The target was a PadR-like transcriptional regulator from Mycoplasmatota. Its binding site spanned a helical surface, neighbouring strands and adjoining loops, and mixed aromatic and aliphatic side chains with charges of both signs.

Target sequence: MSTQLKKGVLEMVVLNKIAQRDTYGYDIYQEISSNMAISESTIYPILRKLTKEGLCETYLRESSEGPPRKYFKITRQGKRRIEVLRVDWTKFQRVVNLMIRSDRYE

The binder was a nanobody (VHH) that began as: QVQLVESGGGLVQPGGSLRLSCAASGFTFSDYIMTWVRQAPGKGPEWIAVITDDDIIMRTDSTKGRFTISRDNAKNTLYLQMTSLKPEDTALYYCAKLTDIRSTIEYRGPGTQVTVSS

Folding the sequences together gives this model.
């Protein structure tokens, strides 16, 4: 999958994960990377962008194994955004699938 | 080539104050979580304070609020303001850059010695 196609989808997937529960950034990386090829360096800019846009907020939690960890929590604005994104994605992927189907006349 | 260089340590009497500085280069300083860690003789490393790229701060309870972390992103510099210093604060103090999403130490400086005597 091209980098350009991945970016828009990854932002939606990351926001959706945060909407399910407060999330440690490495856990997001581990879950996504088990399903598609991505790097840790790809995830952090997405998290920063979502935070700057007010779609999530952050806090620190103590860790038994070193410095405190940064956690991401969905905001009310983020909840509204993910609901719109899910609907828009469903409509978009259905149209694209119809347009790229391989049926041909012989 | 990440570099972290601490300064501002030295010998100080109990009750005194010091301001530690950490000059950072080789990475986008403002994007990363930074921390101060100390290591006393015969002890393992102890994190002292953390400041995020969003300026959220957490300090260890062991210093009883006497130490304050801050950052100046325009100068690529991390600070630790230390007050009411005690002999048990004697340690090597170093700053560290945490990894992007794991919040684990990725790079550290050589440290600056703080000695609180008598």
């Amino acid at each position: 999958m091209s980098t350009q196609l991945k970016k828009g989808v990854l932002e939606m997937v990351v926001l959706n994960k945060i909407a399910q529960r407060d999330t440690y950034g490495y856990d997001i990386y581990q879950e996504i990377s088990s399903n598609m090829a991505i790097s840790e360096s790809t995830i952090y800019p997405i998290l920063r962008k979502l935070t700057k846009e007010g779609l999530c907020e952050t806090y620190l939690r103590e860790s038994s194994e070193g410095p405190p960890r940064k956690y991401f929590k969905i905001t009310r604005q983020g909840k509204r955004r993910i609901e719109v994104l899910r609907v828009d994605w469903t409509k978009f992927q259905r149209v694209v699938n119809l347009m790229i189907r391989s049926d041909r006349y012989e | 080539q990440v570099q972290l260089v601490e300064s501002g340590g030295g010998l100080v009497q109990p009750g005194g104050s010091l301001r530690l500085s950490c000059a950072a280069s080789g990475f986008t300083f403002s994007d990363y979580i930074m921390t101060w860690v100390r290591q006393a003789p015969g002890k393992g490393p102890e994190w002292i304070a953390v400041i995020t790229d969003d300026d959220i701060i957490m300090r260890t309870d062991s210093t009883k609020g006497r130490f304050t972390i801050s950052r100046d992103n325009a100068k690529n510099t991390l600070y630790l303001q230390m007050t009411s210093l005690k002999p048990e604060d004697t340690a090597l103090y170093y700053c560290a850059k945490l990894t992007d999403i794991r919040s684990t130490i990725e790079y550290r400086g050589p440290g600056t010695q703080v000695t609180v005597s008598s």

Residues were numbered sequentially along each chain, not by an antibody scheme. All structures and effects came from computation, and none was measured. Each round changed the parent, the best design up to that point.

## Round 1: D54N/D100Q

D54N/D100Q gave a predicted gain and became the parent. In CDR2, N54 kept the hydrogen bond to target T58 but gave up the salt bridge to target K70. In CDR3, Q100 lay against target Y44, as the aspartate had. A neutral amide may have been easier to bury beside that ring, although neither change was tested alone.

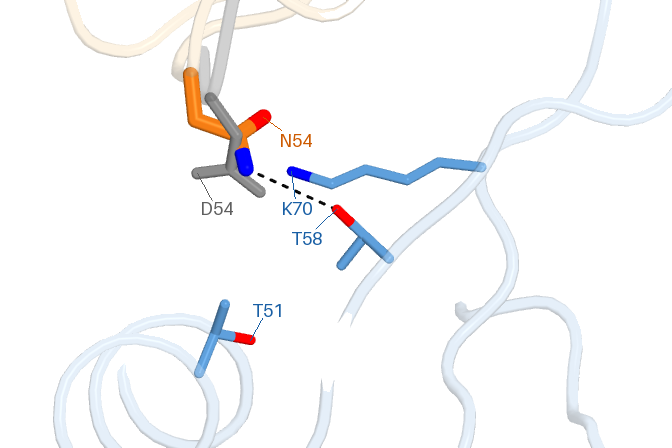
D54N beside target T51, T58 and K70, with the old side chain gray, the new one orange and target residues blue. Each close-up shows one of several predicted models, with close polar atoms joined by dashes; the text counts only contacts that most of the models share.

## Round 2: D31P/L98W

With D31P/L98W, the modelled interaction got much weaker. In CDR1, proline still touched target R48 and made a backbone hydrogen bond to target Y44, but the salt bridge to R48 was gone. In CDR3, tryptophan reached target P68 as well as P67. The lost charge, a stiffer loop or the added bulk could each have been responsible.

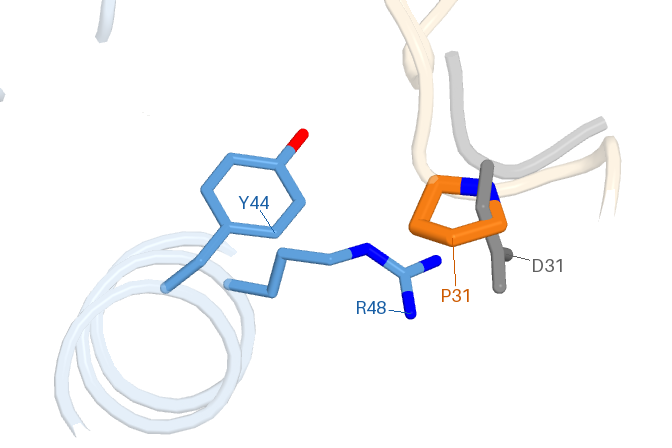
D31P with target Y44 and R48.

## Round 3: D53W/R102S/S103T

D53W/R102S/S103T brought a large predicted loss. In the parent, D53 hydrogen-bonded to target Y44 and paired with target K70, binder R102 engaged target Y24, Y26 and E40, and binder S103 touched target R69. The variant could not be placed reliably, so its contacts were unknown, but removing both charged partners was a plausible cause.

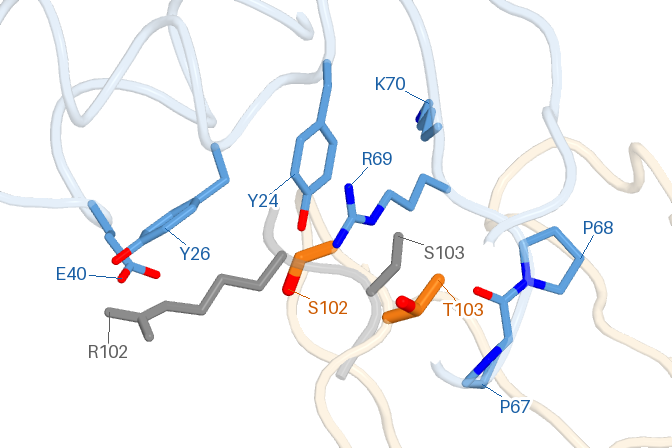
R102S and S103T overlaid on the parent's pose, near target Y24, Y26, E40 and R69.

## Round 4: T52S/I101L

T52S/I101L left predicted affinity about the same, and the parent was retained. Serine lost the contact that binder T52 had made with target L60. Binder L101 kept isoleucine's contacts with target G25, Y26, Y29, E40 and Y44, including the backbone hydrogen bond to Y26, and also reached target I43. The changes may have offset each other, or both may have mattered little.

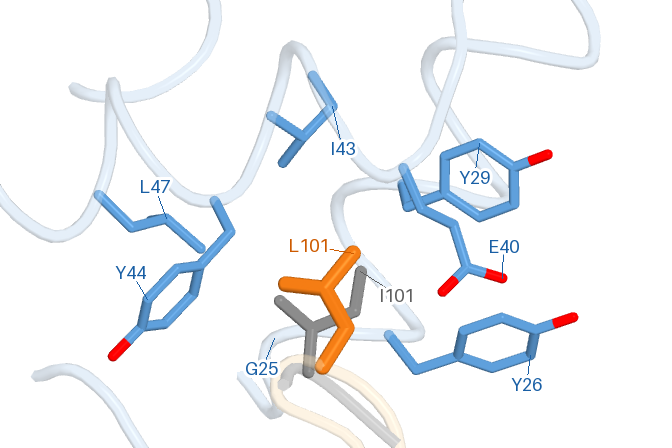
I101L among target Y26, Y29, I43 and Y44.

## Round 5: Q100L/R102M/S103M

Q100L/R102M/S103M was expected to reduce affinity sharply. Hydrophobic side chains replaced polar ones along CDR3, and no dependable binding mode emerged. Methionine could not supply the charge that paired binder R102 with target E40, which may have contributed.

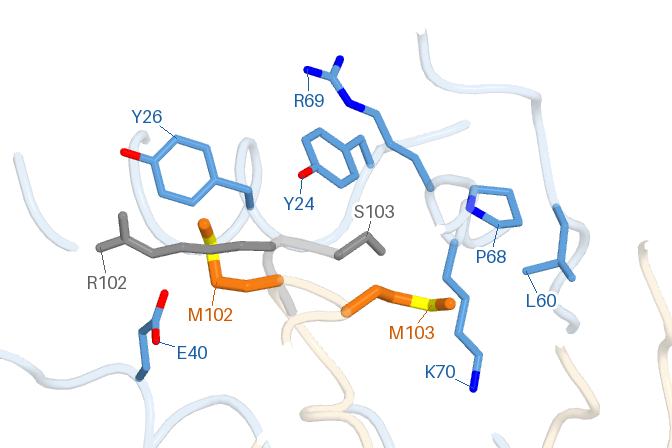
R102M and S103M near target Y24, Y26, E40 and R69.

## Round 6: I57G/M58P

A large predicted loss followed I57G/M58P. The parent's I57 only grazed target L60, whereas its M58 rested against target L60, E62 and P68. The variant's placement was uncertain, but glycine next to proline could have distorted this end of CDR2 while removing the methionine's reach.

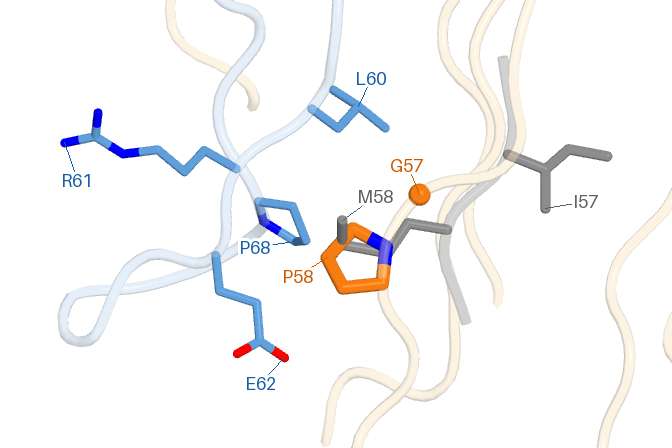
I57G and M58P with target L60, E62 and P68.

## Round 7: I57L/R102G/S103K

I57L/R102G/S103K made the modelled interaction far weaker. No trustworthy complex was obtained. Glycine removed the arginine side chain that had met target Y26 and E40, and the new lysine may have brought positive charge too close to target R69 and K70.

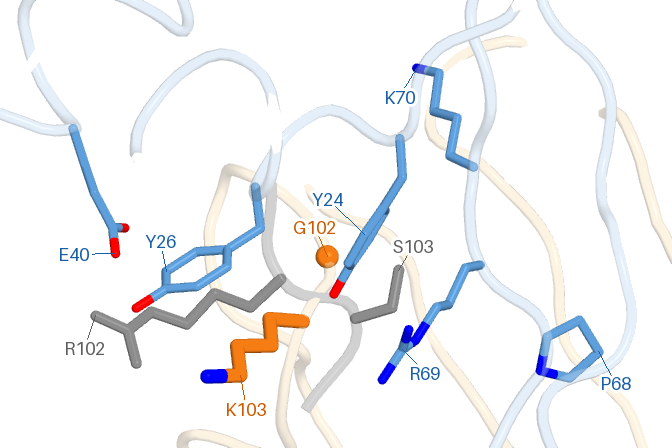
R102G and S103K near target Y26, E40, R69 and K70.

## Round 8: D31G/I33L/T52V

Predicted affinity fell steeply with D31G/I33L/T52V. The original residues had contacted target R48, K70 and L60, respectively, and the new contacts could not be established. As in round 2, the acid facing R48 was removed, which suggested a role for that salt bridge without isolating it.

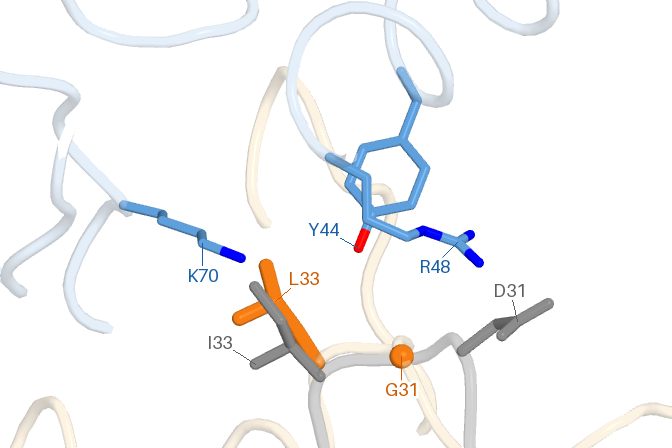
D31G and I33L overlaid on the parent's pose, with target Y44, R48 and K70.

## Round 9: M58I/I101Y/R102I

M58I/I101Y/R102I produced a large predicted loss, and the variant had no well-defined position on the target. Tyrosine may have been too bulky for the pocket between target Y26, Y29 and Y44. Isoleucine at binder position 102 also lacked arginine's charge and hydrogen-bonding tip.

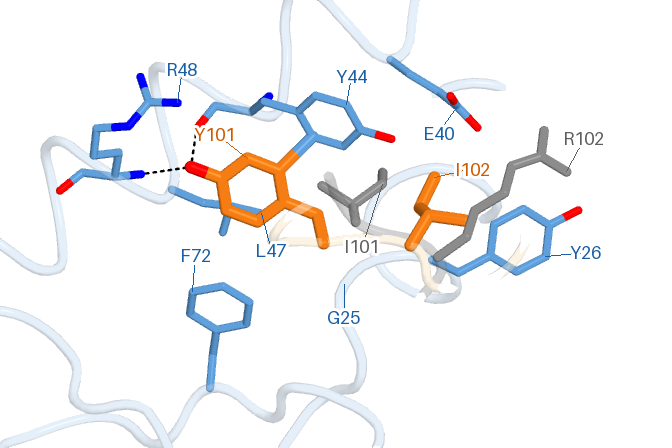
I101Y and R102I with target Y26, E40 and Y44.

## Round 10: N54D/I57T/I101L

N54D/I57T/I101L was expected to enhance affinity, and all three changes were carried forward. Binder D54 regained the salt bridge to target K70 while still hydrogen-bonding to target T58. Binder L101 again reached target I43, and binder T57 remained at the fringe of target L60. Since I101L had brought no net benefit alongside T52S, the restored charge was an attractive explanation, though an unproven one.

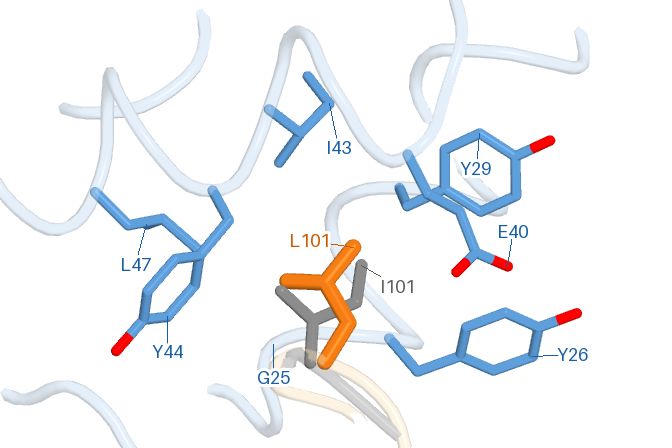
I101L surrounded by target Y26, Y29, E40, I43 and Y44.

## Round 11: D54G/L101T

The modelled interaction became much weaker with D54G/L101T. Glycine lost the links to target T58 and K70. Threonine kept the backbone bond to target Y26 and added a hydrogen bond to target E40, but no longer nestled against target G25, Y26, Y29 or I43. Neither the new polar bond nor an added contact between binder W47 and target G66 appeared to compensate.

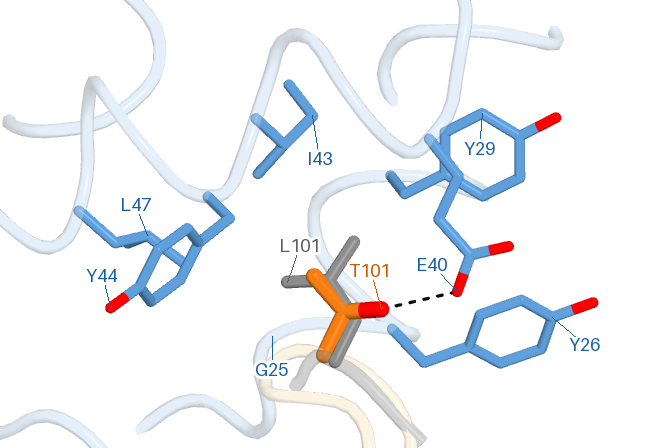
L101T with target Y26, Y29, E40 and I43.

## Round 12: V50F/M58L/Q100M

V50F/M58L/Q100M led to a large predicted loss, with no reliable structure to inspect. In the parent, V50 and M58 both touched target L60 and P68, so phenylalanine may have crowded an occupied patch. The effects of M58L and of Q100M, which faced target Y44, could not be separated from this.

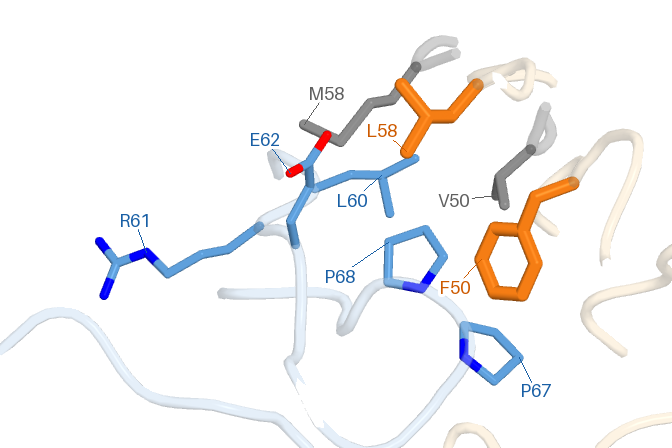
V50F and M58L near target L60, E62 and P68.

## Round 13: D54N/M58R/S103G

D54N/M58R/S103G was expected to reduce affinity. Binder R58 formed a salt bridge with target E62 but left target L60, and binder N54 lost the pairing with target K70 and only brushed T58. Glycine gave up serine's contacts with target R69 and K70. Nearby, binder L101 lost its backbone bond to target Y26, and binder R102 its bridge to target E40. The new ion pair apparently did not repay these losses.

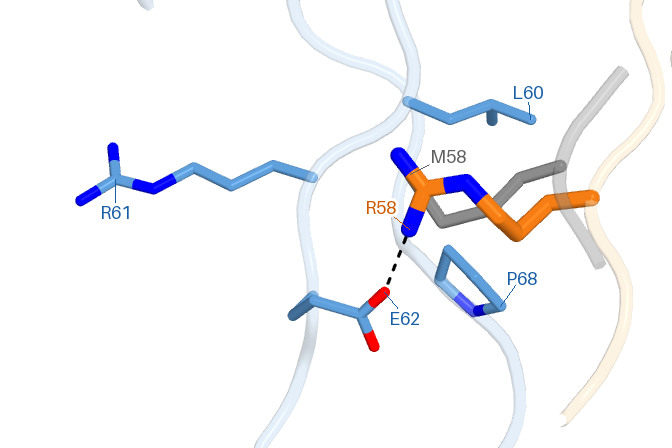
M58R with target L60, E62 and P68.

## Round 14: D54N/I56P

D54N/I56P weakened the modelled interaction. Asparagine kept the hydrogen bond to target T58 without the bridge to K70, and proline lost isoleucine's contacts with target T58 and L60. Because D54N had been part of a predicted gain in round 1, proline was the likelier cause, although the parent differed.

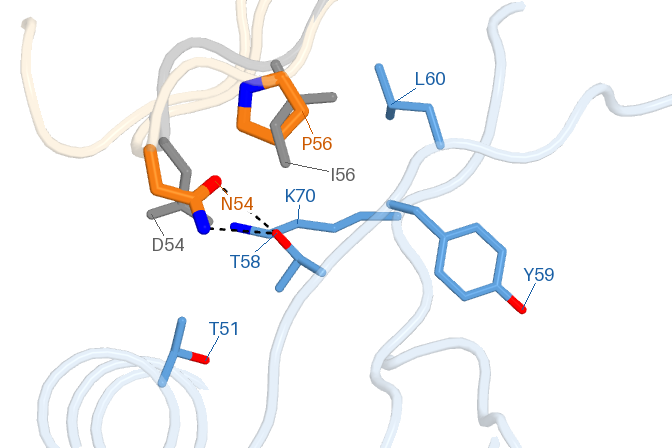
D54N and I56P beside target T58, L60 and K70.

## Round 15: M58R/Q100V/R102I

For M58R/Q100V/R102I, the predicted loss was large. The changes disturbed the residues facing target L60, Y44 and Y26 at once. Like every other variant lacking binder R102, this one could not be positioned with confidence, although each carried other changes too.

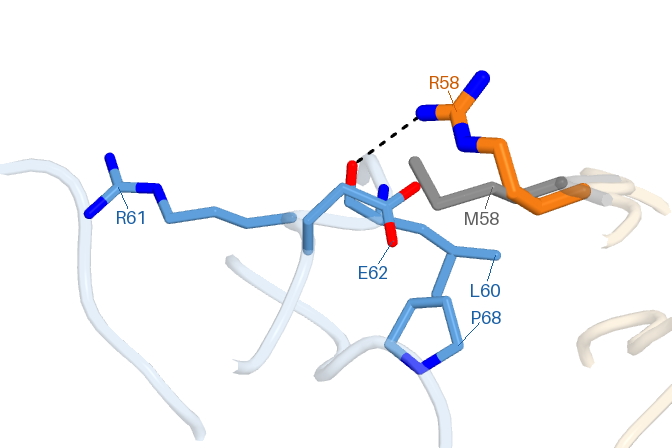
M58R near target L60, R61, E62 and P68.

## Round 16: T57A/L101H

T57A/L101H was expected to reduce affinity greatly. Alanine, like threonine, hardly met target L60. Histidine held the backbone bond to target Y26 but lost contact with target Y29, I43 and Y44, while binder S103 gained a hydrogen bond to the backbone of target P68. A flat, polar ring probably suited the pocket less well than leucine.

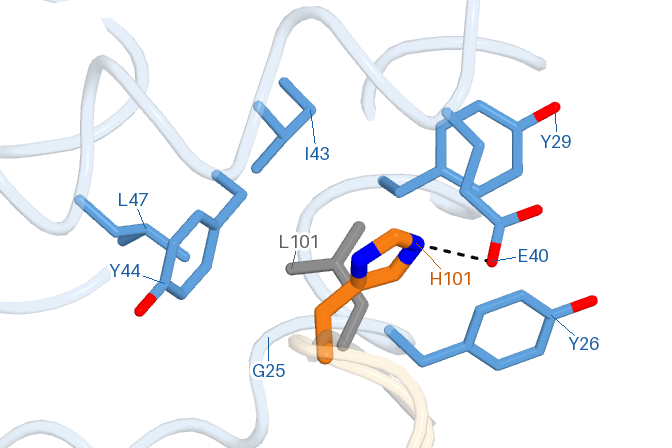
L101H among target Y26, Y29, I43 and Y44.

## Round 17: I33T/S103G

With I33T/S103G, the modelled interaction got stronger, and both changes were kept. Binder T33 no longer touched target K70 steadily. Glycine lost serine's contact with target R69 and its hydrogen bond to the K70 backbone, and only skimmed target P67. Binder R102 also lost its bridge to target E40. The contacts therefore did not explain the gain.

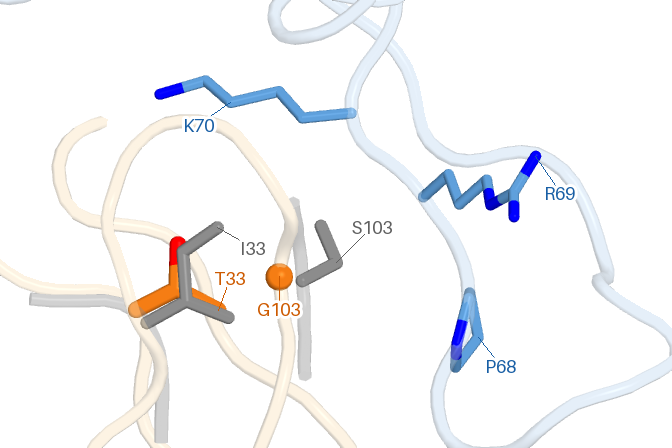
I33T and S103G with target P68, R69 and K70.

## The resulting design

The round 17 variant was the best overall, with a large predicted gain over the start and an interface modelled with moderate confidence. It carried I33T/I57T/D100Q/I101L/S103G.

Final sequence: QVQLVESGGGLVQPGGSLRLSCAASGFTFSDYTMTWVRQAPGKGPEWIAVITDDDITMRTDSTKGRFTISRDNAKNTLYLQMTSLKPEDTALYYCAKLTQLRGTIEYRGPGTQVTVSS

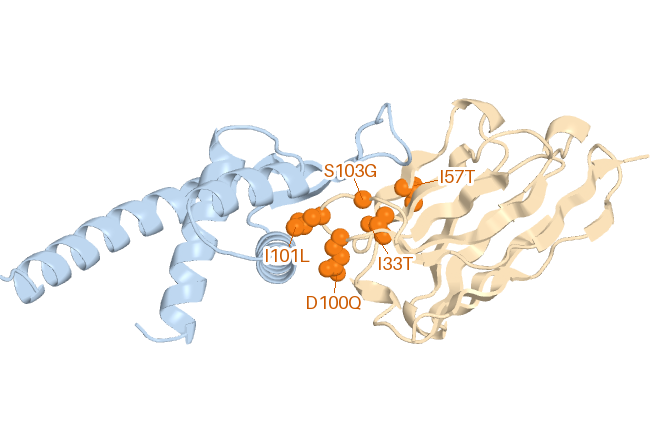
The final complex, with the target pale blue, the binder pale orange and side chains that differ from the start as orange spheres.

## What the predictions favored

Changes always came in groups, so preferences at single positions remained inferences. In CDR3, the predictions favored leucine or isoleucine at 101, filling the pocket lined by target Y26, Y29, I43 and Y44. They also favored neutral Q100 against target Y44, and arginine at 102. The arginine's contact with target Y26 persisted in the best design, whereas its salt bridge appeared dispensable.

Elsewhere, the favored binder presented acids to the target's basic residues, with D31 facing target R48 and both D53 and D54 facing target K70, although asparagine could be tolerated at 54. Binder W47, V50, T52, I56, M58 and L98 formed a largely nonpolar surface over target L60, P67 and P68. Binder positions 33, 57 and 103 accepted smaller residues.

The predictions disfavored variants that put polar or aromatic side chains at binder position 101, replaced R102, removed the acids at 31 or 53, introduced proline at 56 or 58, or added large rings at 50 or 98.